# Minibinder substitutions against a glutaredoxin domain-containing protein

Target, a glutaredoxin domain-containing protein: MVTIYSKIPCTTCEQAKNVLKSRGVEFEVLVLDKDYTMENLMDKLDELGMMGFRTFPLIVQDGKGFTFNTIGEIK

Starting minibinder: GGGESEEERERREFRRFLEEMRRFLLRKARRNPPEEVLGYYLRNARLYEIATDRPPSERERAEAARAFARILREAQ

Structure prediction before any mutation:
Amino acid sequence: MVTIYSKIPCTTCEQAKNVLKSRGVEFEVLVLDKDYTMENLMDKLDELGMMGFRTFPLIVQDGKGFTFNTIGEIK
Amino acid sequence: GGGESEEERERREFRRFLEEMRRFLLRKARRNPPEEVLGYYLRNARLYEIATDRPPSERERAEAARAFARILREAQ
Repeated sequence: MVTIYSKIPCTTCEQAKNVLKSRGVEFEVLVLDKDYTMENLMDKLDELGMMGFRTFPLIVQDGKGFTFNTIGEIK
Repeated sequence: GGGESEEERERREFRRFLEEMRRFLLRKARRNPPEEVLGYYLRNARLYEIATDRPPSERERAEAARAFARILREAQ
């Protein structure tokens, strides 16, 4: 299961959804301030050890964090 | 009701961020020494800009730094 931590507006978040959809990867989407808070994000980044998070979306699979730049590593 | 101004929205968003950062950092301060809490603060200091696509003002940066200093004092 892949989870996309997104926000609105976010062009890269929409691109990420399109990439995973085209690859047939099952995913769910959470939207900042609708489905989760900044505090939740701070906790998640800490859990993932992502000191260098720099841009949305945050993509999570099996306790590992990815960004759009590393989305190709998801399988 | 009658539209919220951009300035009012930005102020509300920033206060929410500070409140959420405060809650996160106080939890970390209960189990970690001050130097590690500083590390968490610095890691998360950019999250406001990342989430809003807006660089923080000098006033906002100063307010965040003061909030962090207060957190460290409260955790002692």

All structures and binding effects described here were computed, not measured.

## Binder helices 2 and 3, away from the contact surface

The first variant carried A65->E, at a helix 3 position with no stable contact to the target. Its predicted binding showed a gain over the starting design, so it became the parent, the best design so far and the basis for further substitutions. E65 did not engage the target either, but binder F24 now reached target D46, and binder L47 reached target L41. The benefit was presumably indirect.

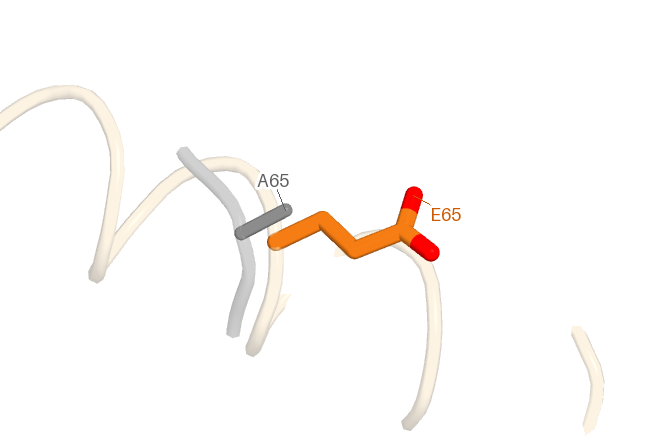
Close-up of A65->E, with the old side chain gray and the new one orange; target residues, blue in close-ups, are too distant to appear. Throughout, dashed lines are the polar contacts of just the one model drawn; some don't hold up in repeat predictions, and the text doesn't count them.

A45->V/F68->L changed residues in helices 2 and 3, neither in regular contact with the target. The pair was a predicted gain for binding and was carried forward. The new side chains also stayed off the target, while binder F17 lost contact with target M38 and binder I50 with target T55. These contacts did not explain the gain.

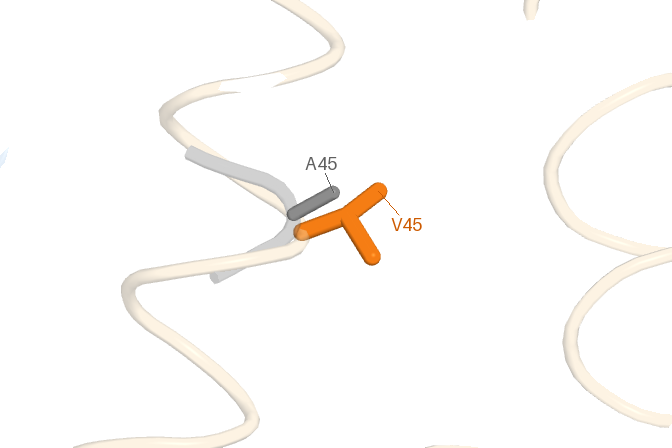
Close-up of A45->V, with no target residue near enough to draw.

## The target's acidic helix and the loop after it

Two changes were made together: R23->L/Y40->F. In helix 1, R23 had formed a salt bridge with target E39. In helix 2, Y40 had hydrogen-bonded to target D46 and rested against target D46 and M51. The computed outcome was a steep decline in binding, and the parent was kept. L23 and F40 still touched target E39 and D46, respectively, but could offer these carboxylates neither charge nor a hydrogen bond. That probably caused the loss, though the share of each substitution was unresolved.

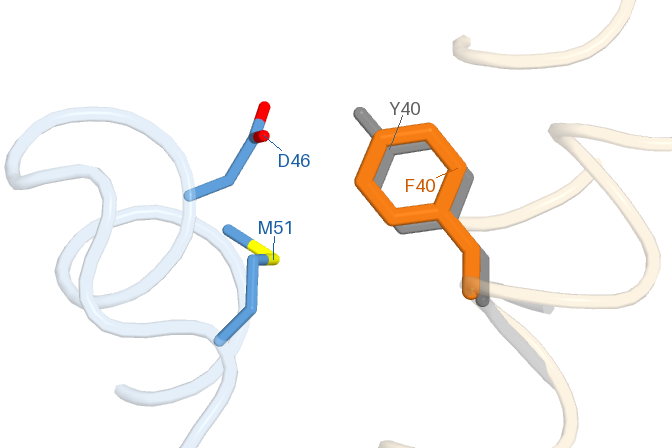
Y40->F beside target D46 and M51.

R43->E/I50->Q altered helix 2, where R43 had lain against target M51 and I50 against target R54 and F56. The pair amounted to a roughly neutral change in modelled binding and was not adopted. Both new residues kept those partners, and Q50 added a hydrogen bond to the backbone of target R54. This edge of the site seemed to tolerate different chemistry as long as the packing survived.

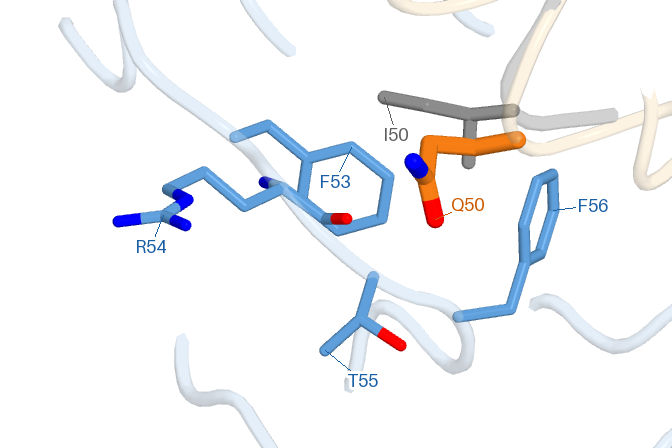
I50->Q with target F53, R54, T55 and F56.

## The binder scaffold and the loop-facing end of helix 2

A62->R replaced a helix 3 alanine that had no lasting target contact. Benchmarked against the parent, the variant ranked about equally for predicted binding, and A62 was retained. R62 found no partner on the target, which likely explained why the added charge mattered little.

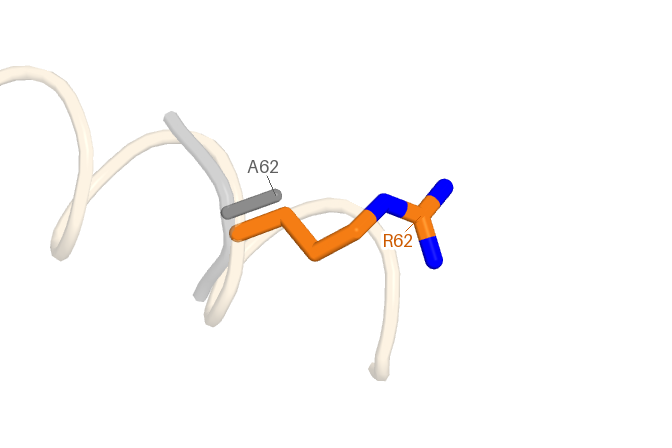
Close-up of A62->R, with no target residue in drawing range.

In E10->R/E36->V/I50->V, only I50 had been at the interface, against target R54 and F56; E10 in helix 1 and E36 in helix 2 had made no consistent contact. On the computed evidence, the set was a gain for binding, and it became the new parent. V50 kept both partners, while R10 and V36 stayed off the target. Binder F17 regained target M38 as binder A51 lost it. A smaller branched side chain apparently sufficed at position 50, but no single substitution could be credited.

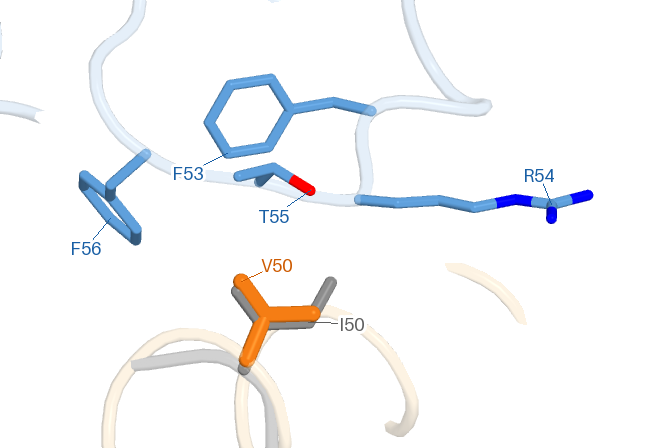
I50->V next to target F53, R54, T55 and F56.

## The centre of the interface, around target M42

F24->L/N44->I changed two residues that met target M42, with F24, on helix 1, also covering target D43 and D46. When binding was modelled, the result was a loss relative to the parent, which stayed in place. L24 touched only target M42. I44, on helix 2, reached target M38 as well as M42, but binder F17 lost target M42, and binder E20 and R23 no longer packed against target E39. The extra hydrophobic contact may not have made up for the missing ring.

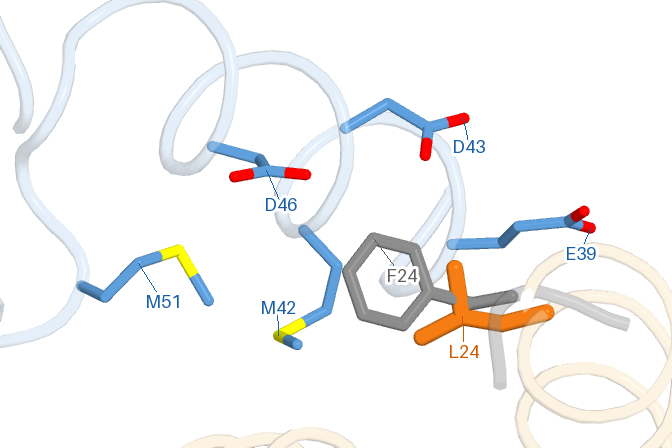
F24->L among target E39, M42, D43, D46 and M51.

R43->K/N44->R replaced helix 2 neighbours that had touched target M51 and M42, respectively. It was a large predicted loss for binding and was dropped. K43 contacted target M42 and M51, and R44 contacted target M38 and M42. Binder F17 lost both of its methionine partners, and binder E20 lost its hydrogen bond to the target M38 backbone. A long, charged residue at position 44 plausibly crowded this hydrophobic patch, although it was not tested alone.

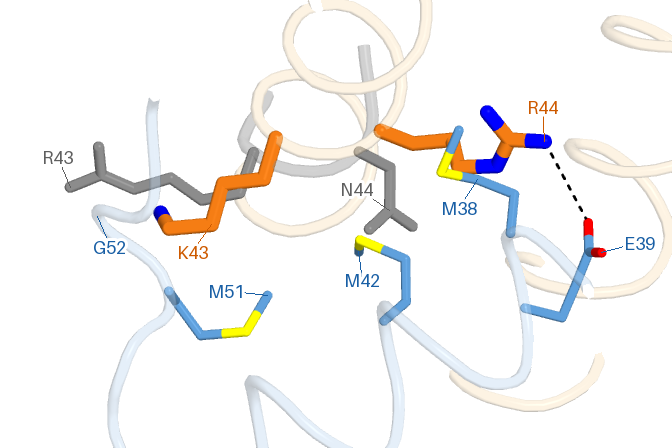
R43->K/N44->R with target M38, E39, M42, M51 and G52.

## Helix 2 and the patch around target F56

Three changes were made to helix 2: N44->V/R46->E/A51->E. N44 had touched target M42, R46 had sat near the similarly charged target R54, and A51 had touched target F56. The predicted outcome was a decline in binding, so none was kept. V44 still met target M42, and E46 only grazed target R54, forming no salt bridge. E51 lay against target L32, M38 and F56, close to target D33. Placing a carboxylate among hydrophobic residues and near another acid may have outweighed any relief of repulsion at position 46.

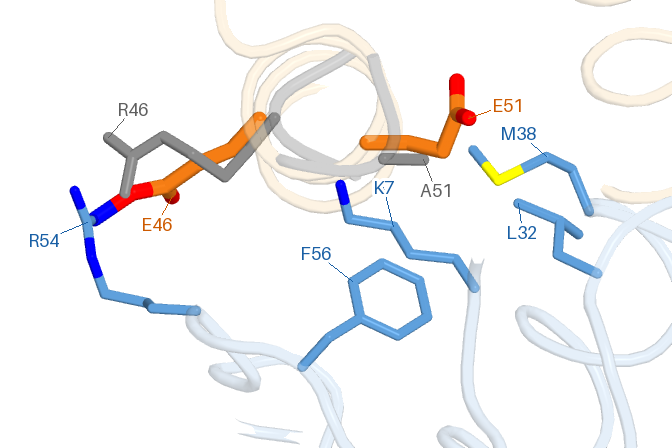
A51->E and R46->E with target K7, L32, M38, R54 and F56.

N44->K/V50->G/A51->S replaced the residues lying against target M42, the R54 and F56 pair, and F56, respectively. Judged by the prediction, this was a large loss for binding, and the parent stood. The binder could not be placed reliably on the target, so no new contacts could be read. Charge beside a methionine, lost hydrophobic packing and a helix-weakening glycine were all possible causes.

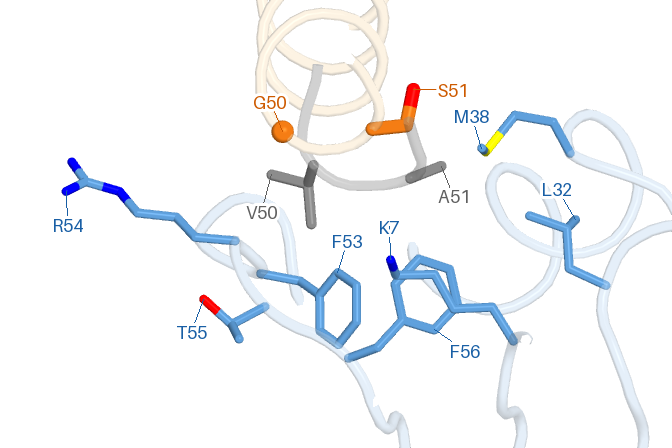
V50->G and A51->S with target K7, L32, M38, F53, R54, T55 and F56.

## Helix 1 along the target's acidic helix

F24->M, on its own, replaced the ring that spanned target M42, D43 and D46. Compared with the parent, the variant ranked far lower for predicted binding and was discarded. M24 touched target E39 and M42 but no longer D43 or D46. Hydrophobicity alone therefore seemed insufficient: a flexible chain probably could not cover the helix surface as the flat, rigid ring had.

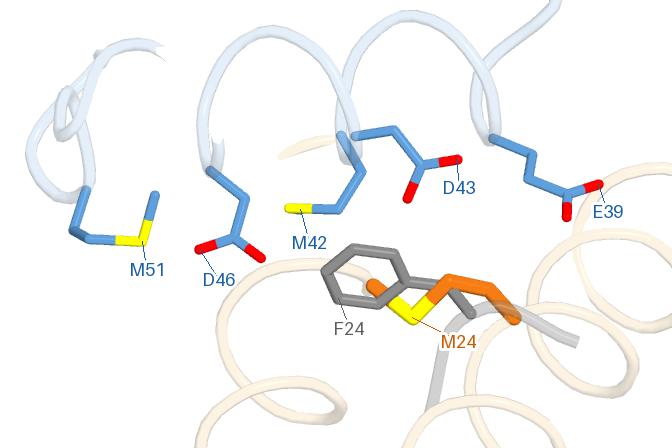
F24->M beside target E39, M42, D43, D46 and M51.

F24->W/R46->N/A51->E changed the same ring, along with the arginine near target R54 and the alanine on target F56. As modelled, it was a major loss for binding and was not carried forward. W24 kept the phenylalanine's partners, added target E39 and hydrogen-bonded to target D43, but binder E20 and R23 lost their packing against E39. N46 only brushed target F53 and R54. E51 made a backbone hydrogen bond to target K7, yet again sat against target L32 and M38 near D33. Either the bulkier ring or that acid could have been costly.

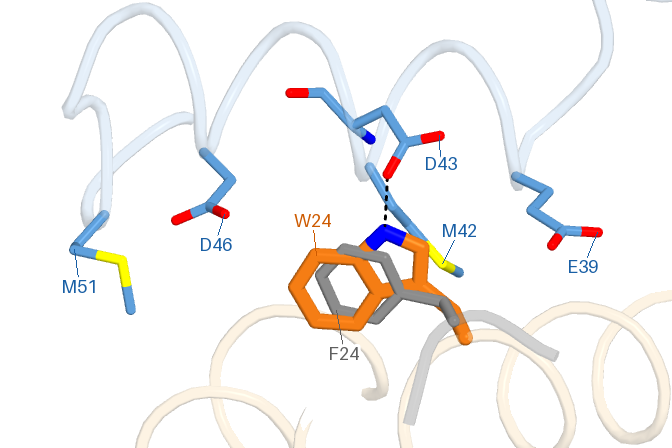
F24->W with target E39, M42, D43, D46 and M51.

E20->K/M21->I altered adjacent helix 1 residues. E20 had hydrogen-bonded to the backbone of target M38 and E39 and leaned on E39, whereas M21 had scarcely reached target M42. Computed binding showed a large loss relative to the parent, which was retained. No dependable bound arrangement emerged. A carboxylate suits the exposed backbone NH groups at the start of a helix, and lysine cannot accept their hydrogen bonds, making E20->K the likelier, though unproven, cause.

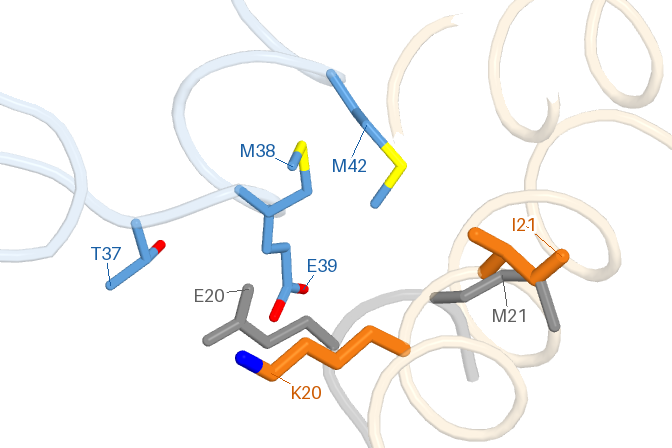
E20->K/M21->I near target T37, M38, E39 and M42.

E20->M/F24->R replaced both that backbone-bonding glutamate and the ring over target M42, D43 and D46. It was a predicted loss for binding and was set aside. M20 lay against target M38, E39 and M42 without the hydrogen bonds. R24 formed salt bridges with target E39, D43 and D46, and binder R43 gained one with D46, but binder R27 lost its bridges to E39 and D43. The new ion pairs seemed partly to replace existing ones, perhaps too little to repay what was removed.

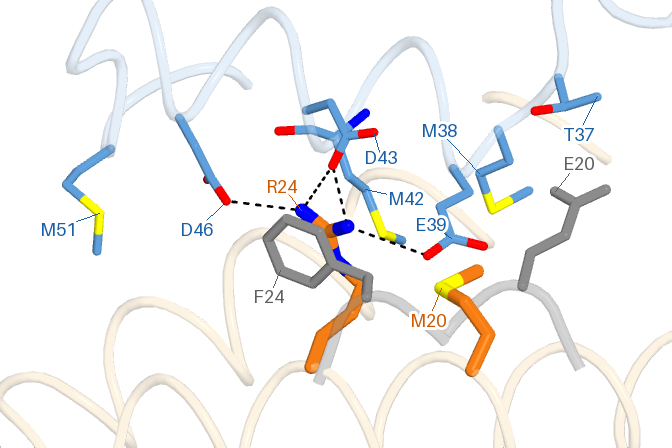
E20->M/F24->R with target T37, M38, E39, M42, D43, D46 and M51.

## The two ends of the helix 2 contact surface

A single change, A51->M, was made where the binder's alanine had touched target F56. Predicted binding declined, and alanine was kept. The new methionine reached target L32 and M38 as well as F56, so the contacts alone did not explain the loss. Since glutamate had also reached further in poorer variants, the position may have had little room for a long side chain.

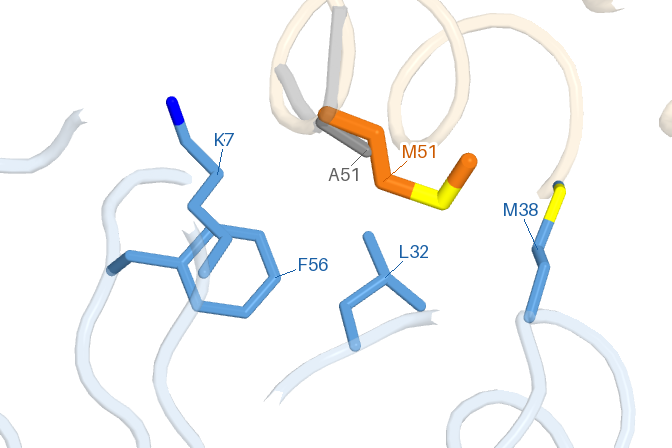
A51->M among target K7, L32, M38 and F56.

Y40->E replaced the tyrosine that hydrogen-bonded to target D46 and lay against target D46 and M51. It amounted to a downgrade in expected binding, leaving the parent unchanged. E40 still touched target M51 but put a negative charge beside target D46. Together with the earlier phenylalanine variant, this suggested that the target aspartate favored a hydrogen-bond donor here.

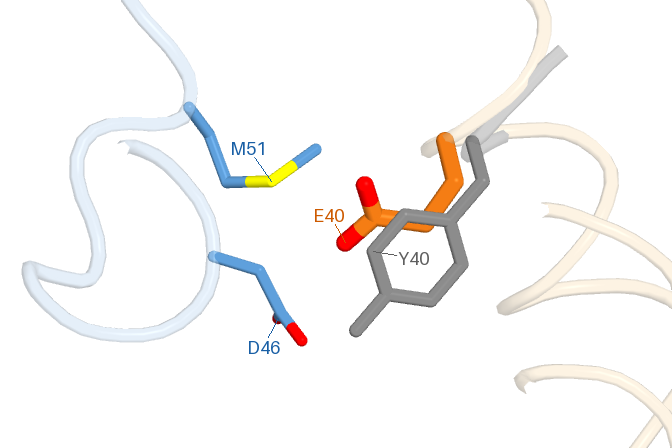
Y40->E next to target D46 and M51.

## The whole interface

The best design combined E10->R/E36->V/A45->V/I50->V/A65->E/F68->L. Its predicted binding was far better than that of the starting design, and its interface was modelled with confidence. Of the six substituted residues, only V50 touched the target consistently.

Final sequence: GGGESEEERRRREFRRFLEEMRRFLLRKARRNPPEVVLGYYLRNVRLYEVATDRPPSERERAEAERALARILREAQ

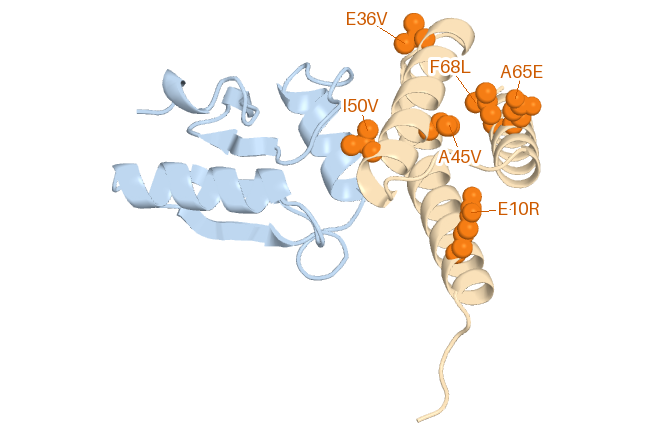
The final complex, with the target pale blue, the binder pale orange and side chains that differ from the start as orange spheres.

The predictions favored a hydrophobic centre, with binder F17, F24 and L47 covering target M38, L41, M42, L45 and F53. Phenylalanine at position 24 had the clearest support: methionine alone fared far worse, and every combination containing leucine, tryptophan or arginine there also lost ground. Compact nonpolar residues, V50 and A51, suited the surface around target F56.

Around that centre, the favored binder matched the target's polar groups. Binder E20 accepted hydrogen bonds from the target backbone, binder R23, R27 and K28 paired with the acidic row of target E39, D43 and D46, binder Y40 hydrogen-bonded to target D46, and binder D53 paired with target K7.

The predictions disfavored an acid at binder position 40 and a long side chain at position 51. Variants replacing binder E20, R23 or N44 also fared worse, though always alongside other substitutions. Extra contacts did not reliably improve predicted binding; the favored variants kept the existing interface chemistry and mostly changed the scaffold behind it.